The target is a DUF3168 domain-containing protein from Betaproteobacteria.

Target sequence: MSLFALVKASPACTALLGANPVRLFEFGTAPELQTLPYATYQELYVRPANVLEGAPSTDHVKYQIDLWSTTATEARALGKAIRRAIDSVGIVTFFQNTFDHEARLYRITLHYHQLERIEP

Starting binder sequence: RYYFVVQIEYRVGDEIKIYETEIESNSRDFEEVFEQAEKYFANKISPDGKAKLISINIFLMRDN

Here is the predicted structure of the unmutated complex.
């Protein structure tokens, strides 16, 4: 199940990101400052593992997810909701909470690994 | 068991400082680790409010 589908299926996520549309955009495609909060995602890499490891492989897709909000409380609530939506499918390995002074927005960054085992 | 590396970046006057620690947990709950980091900052690093928080960075690590 895709990252977008997992977020769209989560009532906690859609309560914050909207439902029609869900304000989760691929990196570089988000409308400029349309509605907050919103989130972006980008694939950082896909690692095909079966050639390198010599055994039935697991494909690793690593995402960066960025969450933007005008308040720290809302950003944290969104981060928690997204983490809960994706935790059953993959693994979050990095969490950053900061304030972006140029944008004057709170930002949370997650790195998310989706692990797919390719075995019979 | 899960191990987290936590970095708390903060400013005191004109200086930027980083406190780094490890937190062990029985779960992958980043929110629990974040709350511990927030409390540590408020209680130990900036009890008088003079240090200003810049970021909290949490890495899930493996022990090998």
């Amino acid at each position: 199940m895709s990252l977008f589908a997992l977020v769209k299926a989560s009532p906690a996520c859609t309560a914050l990101l909207g439902a029609n549309p869900v304000r989760l955009f691929e990196f570089g495609t988000a409308p400029e400052l349309q509605t907050l909060p919103y989130a972006t995602y980008q694939e950082l890499y896909v690692r095909p593992a079966n050639v390198l490891e010599g055994a039935p492989s697991t494909d690793h897709v690593k995402y960066q997810i960025d969450l933007w909000s005008t308040t720290a409380t809302e950003a944290r609530a969104l981060g928690k909701a997204i983490r809960r939506a994706i935790d059953s499918v993959g693994i979050v390995t990095f969490f950053q909470n900061t304030f972006d002074h140029e944008a004057r927005l709170y930002r949370i960054t997650l790195h998310y690994h989706q692990l797919e085992r390719i075995e019979p | 068991r899960y191990y987290f590396v936590v970095q708390i970046e903060y400013r005191v006057g004109d200086e930027i400082k980083i406190y780094e620690t490890e937190i062990e947990s029985n779960s992958r709950d980043f929110e629990e680790v974040f709350e511990q980091a927030e409390k540590y900052f408020a209680n130990k690093i900036s009890p008088d409010g003079k240090a200003k928080l810049i970021s909290i960075n949490i890495f899930l690590m493996r022990d090998n």

All structures and all shifts in binding described here are computed, and none has been checked by experiment.

Round 1 makes the swap Asn57Leu in the binder's third strand, where the asparagine hydrogen-bonds to the target's Gln96. Computed binding goes down, and the starting design remains the baseline. The variant cannot be placed on the target with confidence. Leucine is close to asparagine in size but has no polar group, so losing the hydrogen bond is a likely cause.

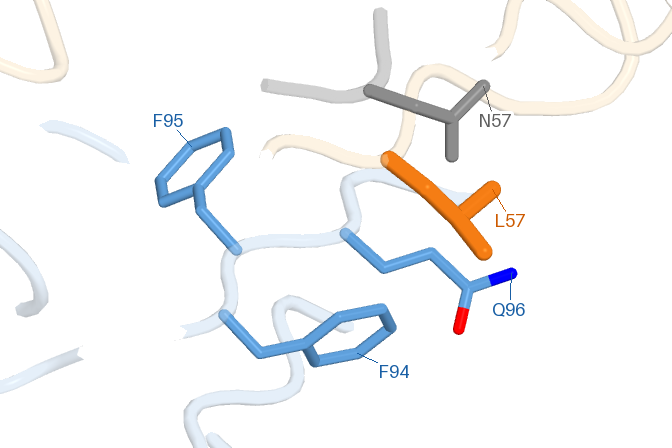
Asn57Leu, with the old side chain in gray, the new one in orange and the target's Phe94, Phe95 and Gln96 in blue. Only one of the repeated predictions is pictured each time, with dashes for its possible hydrogen bonds; only those that persist from model to model count as bonds in the text.

Round 2 tries Glu35Tyr in the binder's first helix, where the glutamate only grazes the target's Arg76. Computed binding goes down, and the swap is dropped. No reliable complex emerges. So faint a contact explains little, though a negative charge near the arginine may suit this spot better than a bulky neutral ring.

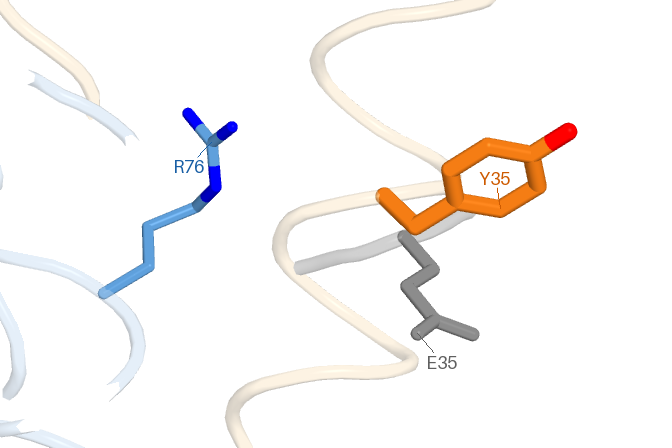
Glu35Tyr beside the target's Arg76.

Round 3 returns to the binder's hydrogen-bond partner for target Gln96, with Asn57Ser. Computed binding is about level, and the baseline keeps its asparagine. The serine still bonds to Gln96 and also rests against the target's Phe94, while the backbone hydrogen bond from binder Ile54 to target Thr98 disappears. A small hydroxyl can apparently stand in for the amide.

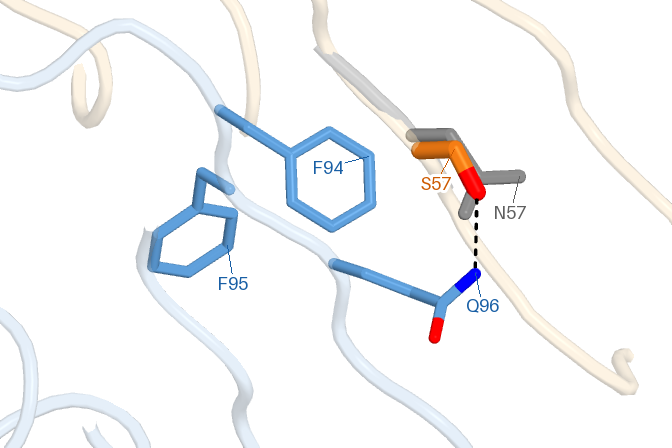
Asn57Ser with the target's Phe94, Phe95 and Gln96.

In round 4 the swap is Arg28Ala, in a binder loop. The arginine forms a salt bridge with the target's Asp87, hydrogen-bonds to the backbone of its Gly90 and lies against its Ile91. Computed binding goes down, so the arginine stays. The variant's position on the target is uncertain, probably because a methyl group has neither the reach nor the charge to hold these contacts.

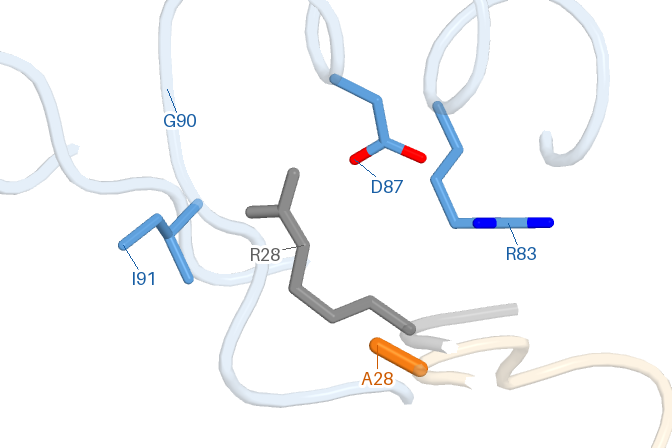
Arg28Ala with the target's Arg83, Asp87, Gly90 and Ile91.

Round 5 combines Ile58Trp and Leu60Lys in the binder's third strand. Ile58 pairs backbone to backbone with the target's Phe95, Leu60 does the same with its Thr93, and each side chain leans on its partner. Computed binding goes down sharply, and neither swap is kept. The model finds no convincing bound arrangement. A large indole may crowd the paired strands, and lysine may bring a charge where a nonpolar group fits better, but the two effects cannot be separated.

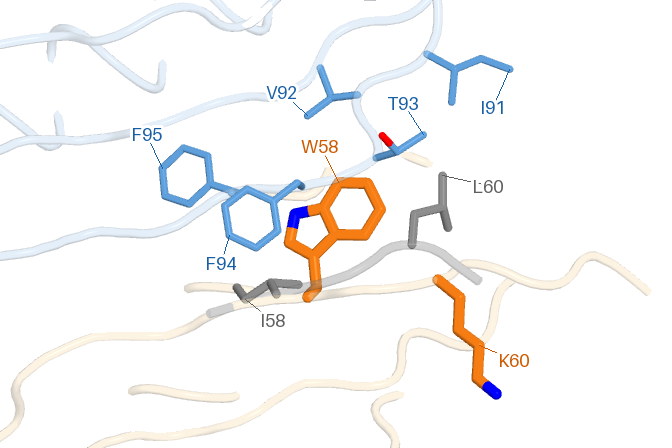
Ile58Trp and Leu60Lys along the target's Ile91, Val92, Thr93, Phe94 and Phe95.

Round 6 tests Asn57Gln, again replacing the binder amide that bonds to the target's Gln96. Computed binding goes down, leaving the baseline as it is. There is no trustworthy structure to inspect. Glutamine carries the same amide one carbon farther out, so the results with leucine, serine and glutamine together suggest that this position needs a side chain both polar and short.

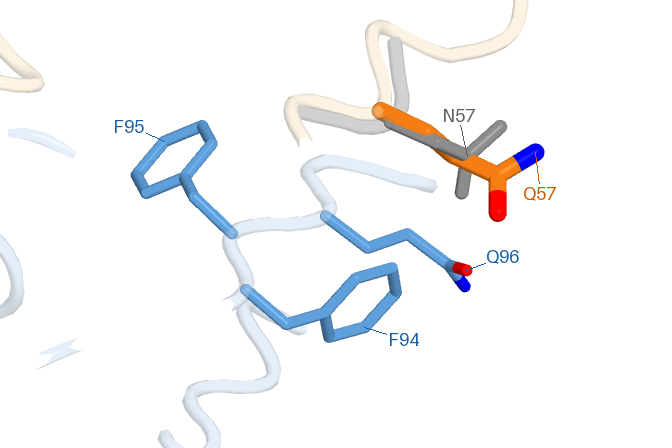
Asn57Gln near the target's Phe94, Phe95 and Gln96.

Round 7 moves to the binder's first strand with Val5Lys, replacing a valine that has no consistent contact with the target. Computed binding goes up, and Lys5 joins the baseline. The lysine makes no lasting contact either, so the contacts at this position do not explain the gain. An indirect effect on the binder's fold or surface charge is possible.

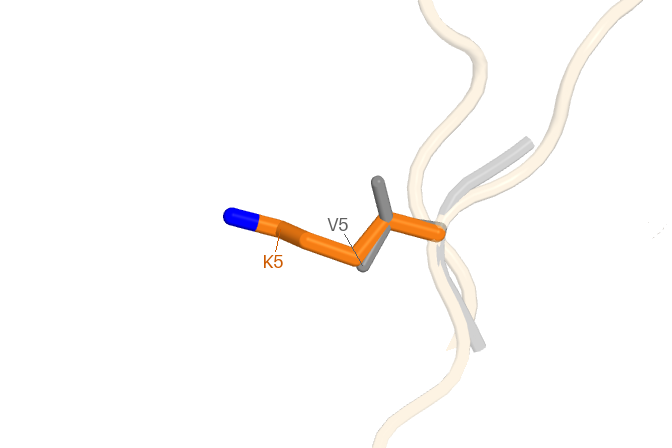
Val5Lys, with no target residue close enough to be drawn.

Round 8 pairs Glu35Ala in the first helix with Phe59Thr in the third strand. In the current baseline, binder Glu35 forms a salt bridge with target Arg76, and binder Phe59 sits against target Phe94. Computed binding goes down, and both swaps are discarded. Ala35 has no regular partner on the target, while Thr59 only brushes the target's Thr93 and Phe94. The lost charge pair, the lost aromatic packing or both could be responsible.

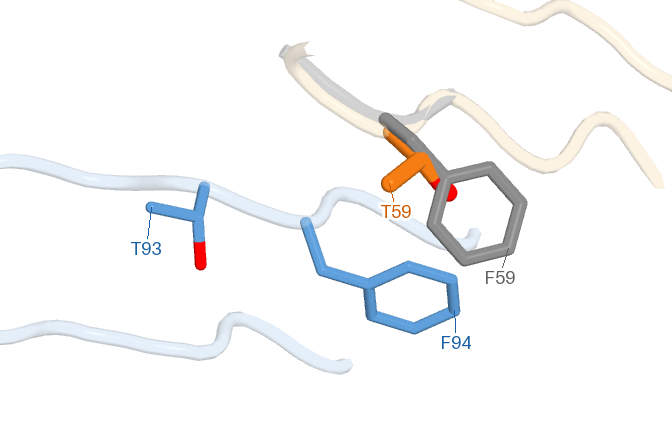
Phe59Thr with the target's Thr93 and Phe94.

Round 9 makes Phe34Trp in the binder's first helix, where the ring touches the target's Arg76, Phe95 and Asn97. Computed binding is essentially unchanged, and the swap is not adopted. Tryptophan keeps those neighbours and also reaches target Ile108. Meanwhile binder Glu31 loses its salt bridge to target Arg76 and comes to rest on target Arg83. There seems to be room for the larger ring, with the gains and losses perhaps cancelling.

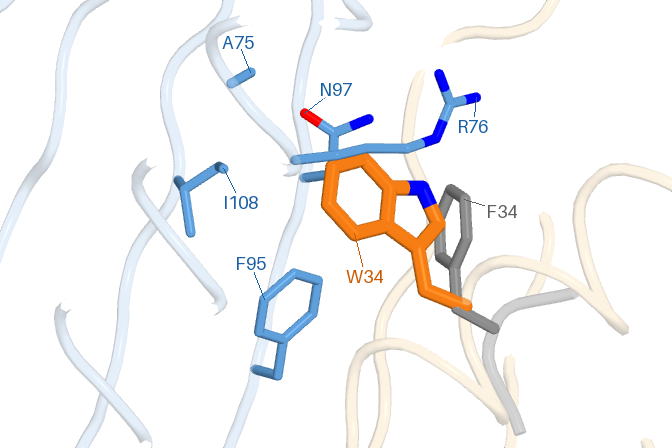
Phe34Trp among the target's Ala75, Arg76, Phe95, Asn97 and Ile108.

Round 10 introduces Ile54Tyr in the third strand, at a binder residue whose backbone hydrogen-bonds to the target's Thr98. With this swap computed binding goes down, so isoleucine is retained. The tyrosine merely skims the target's Asn97, Thr98, Phe99 and His101, and the backbone bond is gone, although binder Asn57 gains packing against target Gln96. The bigger side chain may unsettle this end of the strand without finding a snug site of its own.

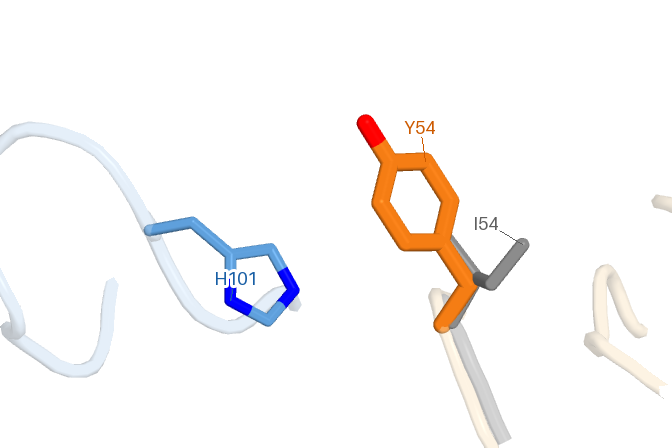
Ile54Tyr near the target's His101.

Round 11 shortens an acid in the binder's first helix with Glu38Asp. The glutamate forms a salt bridge with the target's Arg76. Computed binding goes up, and the baseline now carries Asp38 along with Lys5. The aspartate has no persistent contact with the target, so the contacts offer no explanation for the rise. They do suggest that this particular salt bridge is dispensable, at least while the negative charge remains.

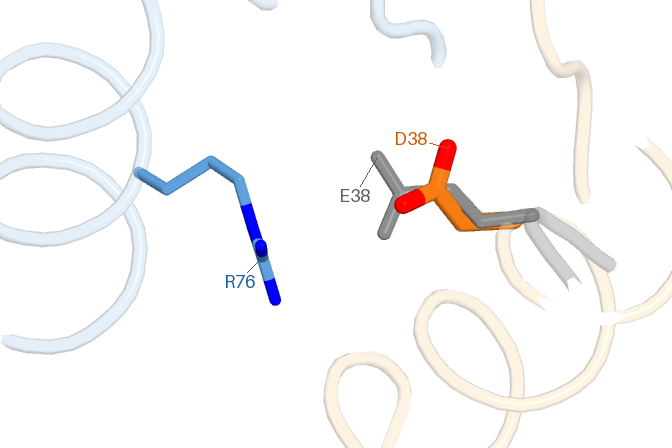
Glu38Asp with the target's Arg76.

Round 12 changes two rings in the first helix, with Phe30Ile and Phe34Trp. Binder Phe30 nestles among the target's Arg83, Val92, Thr93, Phe94 and Phe95, and binder Phe34 meets the target's Arg76, Phe95 and Asn97. Computed binding goes down steeply, and the pair is set aside. No dependable complex is predicted. Since Phe34Trp alone makes little difference on the previous baseline, suspicion falls on Phe30Ile, whose smaller, branched side chain may fail to fill the space of a flat ring. A joint effect is also possible.

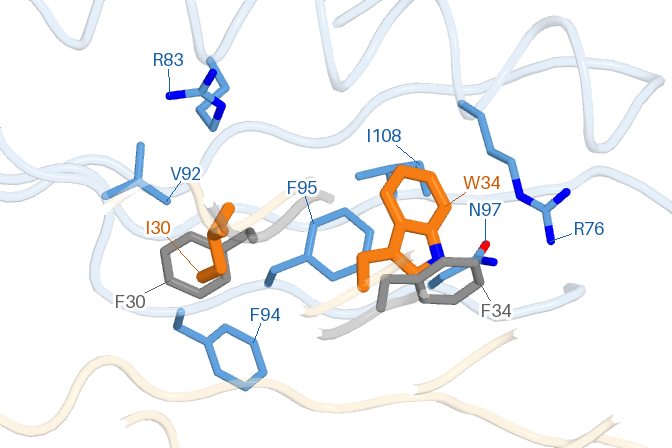
Phe30Ile and Phe34Trp with the target's Arg76, Arg83, Val92, Phe94, Phe95, Asn97 and Ile108.

Round 13 couples Phe34Ala in the first helix with Phe59Trp in the third strand. Binder Phe34 lies against the target's Arg76, Phe95 and Asn97, and binder Phe59 against the target's Phe94. Computed binding goes up, and both swaps enter the baseline. Ala34 touches only target Phe95, Trp59 stays on target Phe94, and binder Asp38 now forms a salt bridge with target Arg76. Removing the helix ring may let the arginine approach the aspartate, and the broader indole may cover Phe94 better. Neither swap is tested alone, so neither can take the credit.

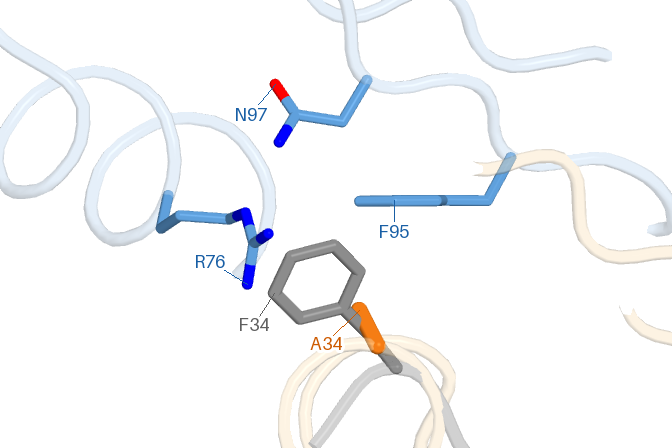
Phe34Ala with the target's Arg76, Phe95 and Asn97.

In round 14, Ile58Asn replaces the binder residue that both pairs with the backbone of target Phe95 and presses against that residue. Computed binding goes down by a wide margin, and isoleucine stays. The asparagine keeps the pairing and adds a hydrogen bond to the same backbone, but loses the packing. Elsewhere, binder Glu31 settles on target Phe95 and binder Asn57 on target Phe94, while binder Ile54 loses its bond to target Thr98. An extra hydrogen bond appears to be a poor trade for nonpolar contact here, perhaps because the amide must shed water to make it.

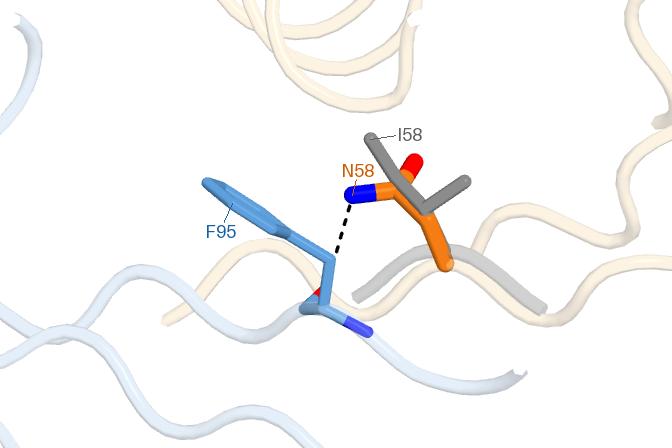
Ile58Asn beside the target's Phe95.

Round 15 applies Phe30Ser to the binder's helix ring that contacts the target's Arg83 and its strand from Val92 to Phe95. Computed binding goes down heavily, and the baseline keeps the ring. The variant has no well-defined placement on the target. Serine is small and polar, and together with round 12 the result suggests that this patch needs a broad hydrophobic side chain.

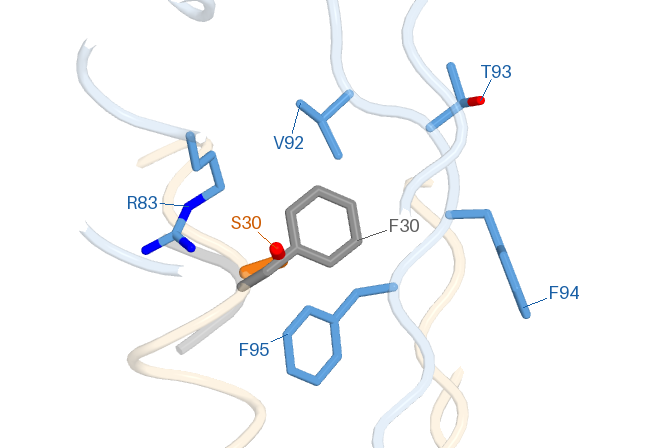
Phe30Ser with the target's Arg83, Val92, Thr93, Phe94 and Phe95.

Round 16 makes Ser55Tyr and Ile58Phe, both in the binder's third strand. Ser55 has only glancing contact with the target's Asn97 and Thr98, whereas Ile58 holds the target's Phe95 through backbone pairing and packing. Computed binding goes a long way down, and neither swap carries forward. The predicted complex is too uncertain to show new contacts. As in round 5, a ring at position 58 may be too bulky for the paired strands, but the tyrosine could also contribute.

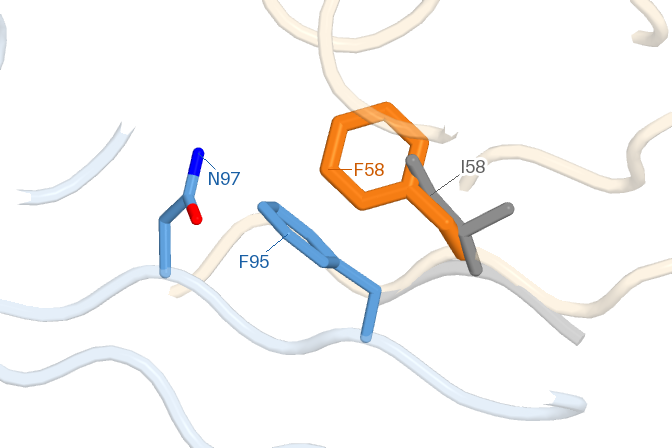
Ile58Phe near the target's Phe95 and Asn97.

Round 17 joins Arg28Ala in the loop to Leu60Phe in the third strand. Binder Arg28 forms a salt bridge with target Asp87, and binder Leu60 pairs with the backbone of target Thr93 and rests against it. Computed binding goes down greatly, and the baseline stands. Ala28 just grazes target Arg83, while Phe60 keeps the leucine's contacts and adds target Ile91. The bond from binder Ile54 to target Thr98 is lost. Arg28Ala alone lowers computed binding in round 4, so the missing salt bridge probably contributes, while the share due to Leu60Phe is unknown.

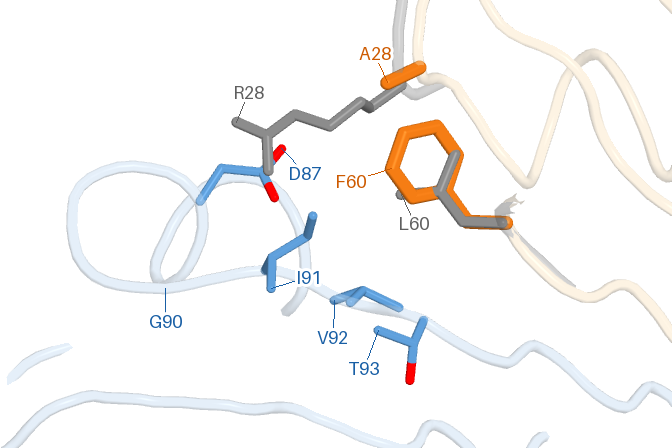
Leu60Phe and Arg28Ala with the target's Asp87, Gly90, Ile91, Val92 and Thr93.

The best design overall is the baseline from round 13, carrying Val5Lys, Phe34Ala, Glu38Asp and Phe59Trp. Its computed binding is far above that of the starting design, and its interface is predicted with confidence.

Final binder sequence: RYYFKVQIEYRVGDEIKIYETEIESNSRDFEEVAEQADKYFANKISPDGKAKLISINIWLMRDN

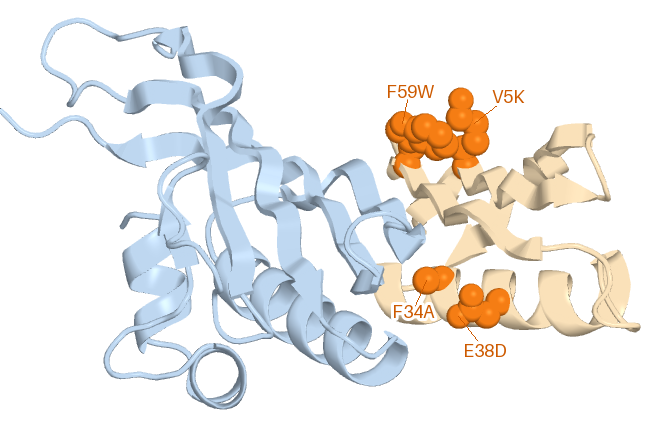
The whole final complex, with the target in pale blue, the binder in pale orange and the side chains that differ from the start as orange spheres.

The predictions favor a binder that lays a strand alongside the target's own, with binder Ile56, Ile58 and Leu60 pairing with the backbones of target Asn97, Phe95 and Thr93, and the backbone of binder Ile54 bonding to target Thr98. Along this strand they favor isoleucine at 58 against target Phe95, an aromatic ring at 59 over target Phe94, and a short polar residue at 57, asparagine or serine, for target Gln96. In the binder's helix, Phe30 appears to be the main hydrophobic anchor, while position 34 accepts a large ring or, alongside Trp59, an alanine. Complementary charges surround this core, with binder Arg28 meeting target Asp87, binder Asp29 and Glu31 meeting target Arg83, and binder Asp38 meeting target Arg76. Lysine at binder position 5 is also favored, for reasons the contacts do not reveal.

In the binder, the predictions argue against shrinking Phe30, trimming Arg28 to alanine, making position 58 polar, putting leucine or glutamine at 57, and placing tyrosine at 35 or 54. Large rings at 58 also look unfavorable, although they appear only in paired swaps.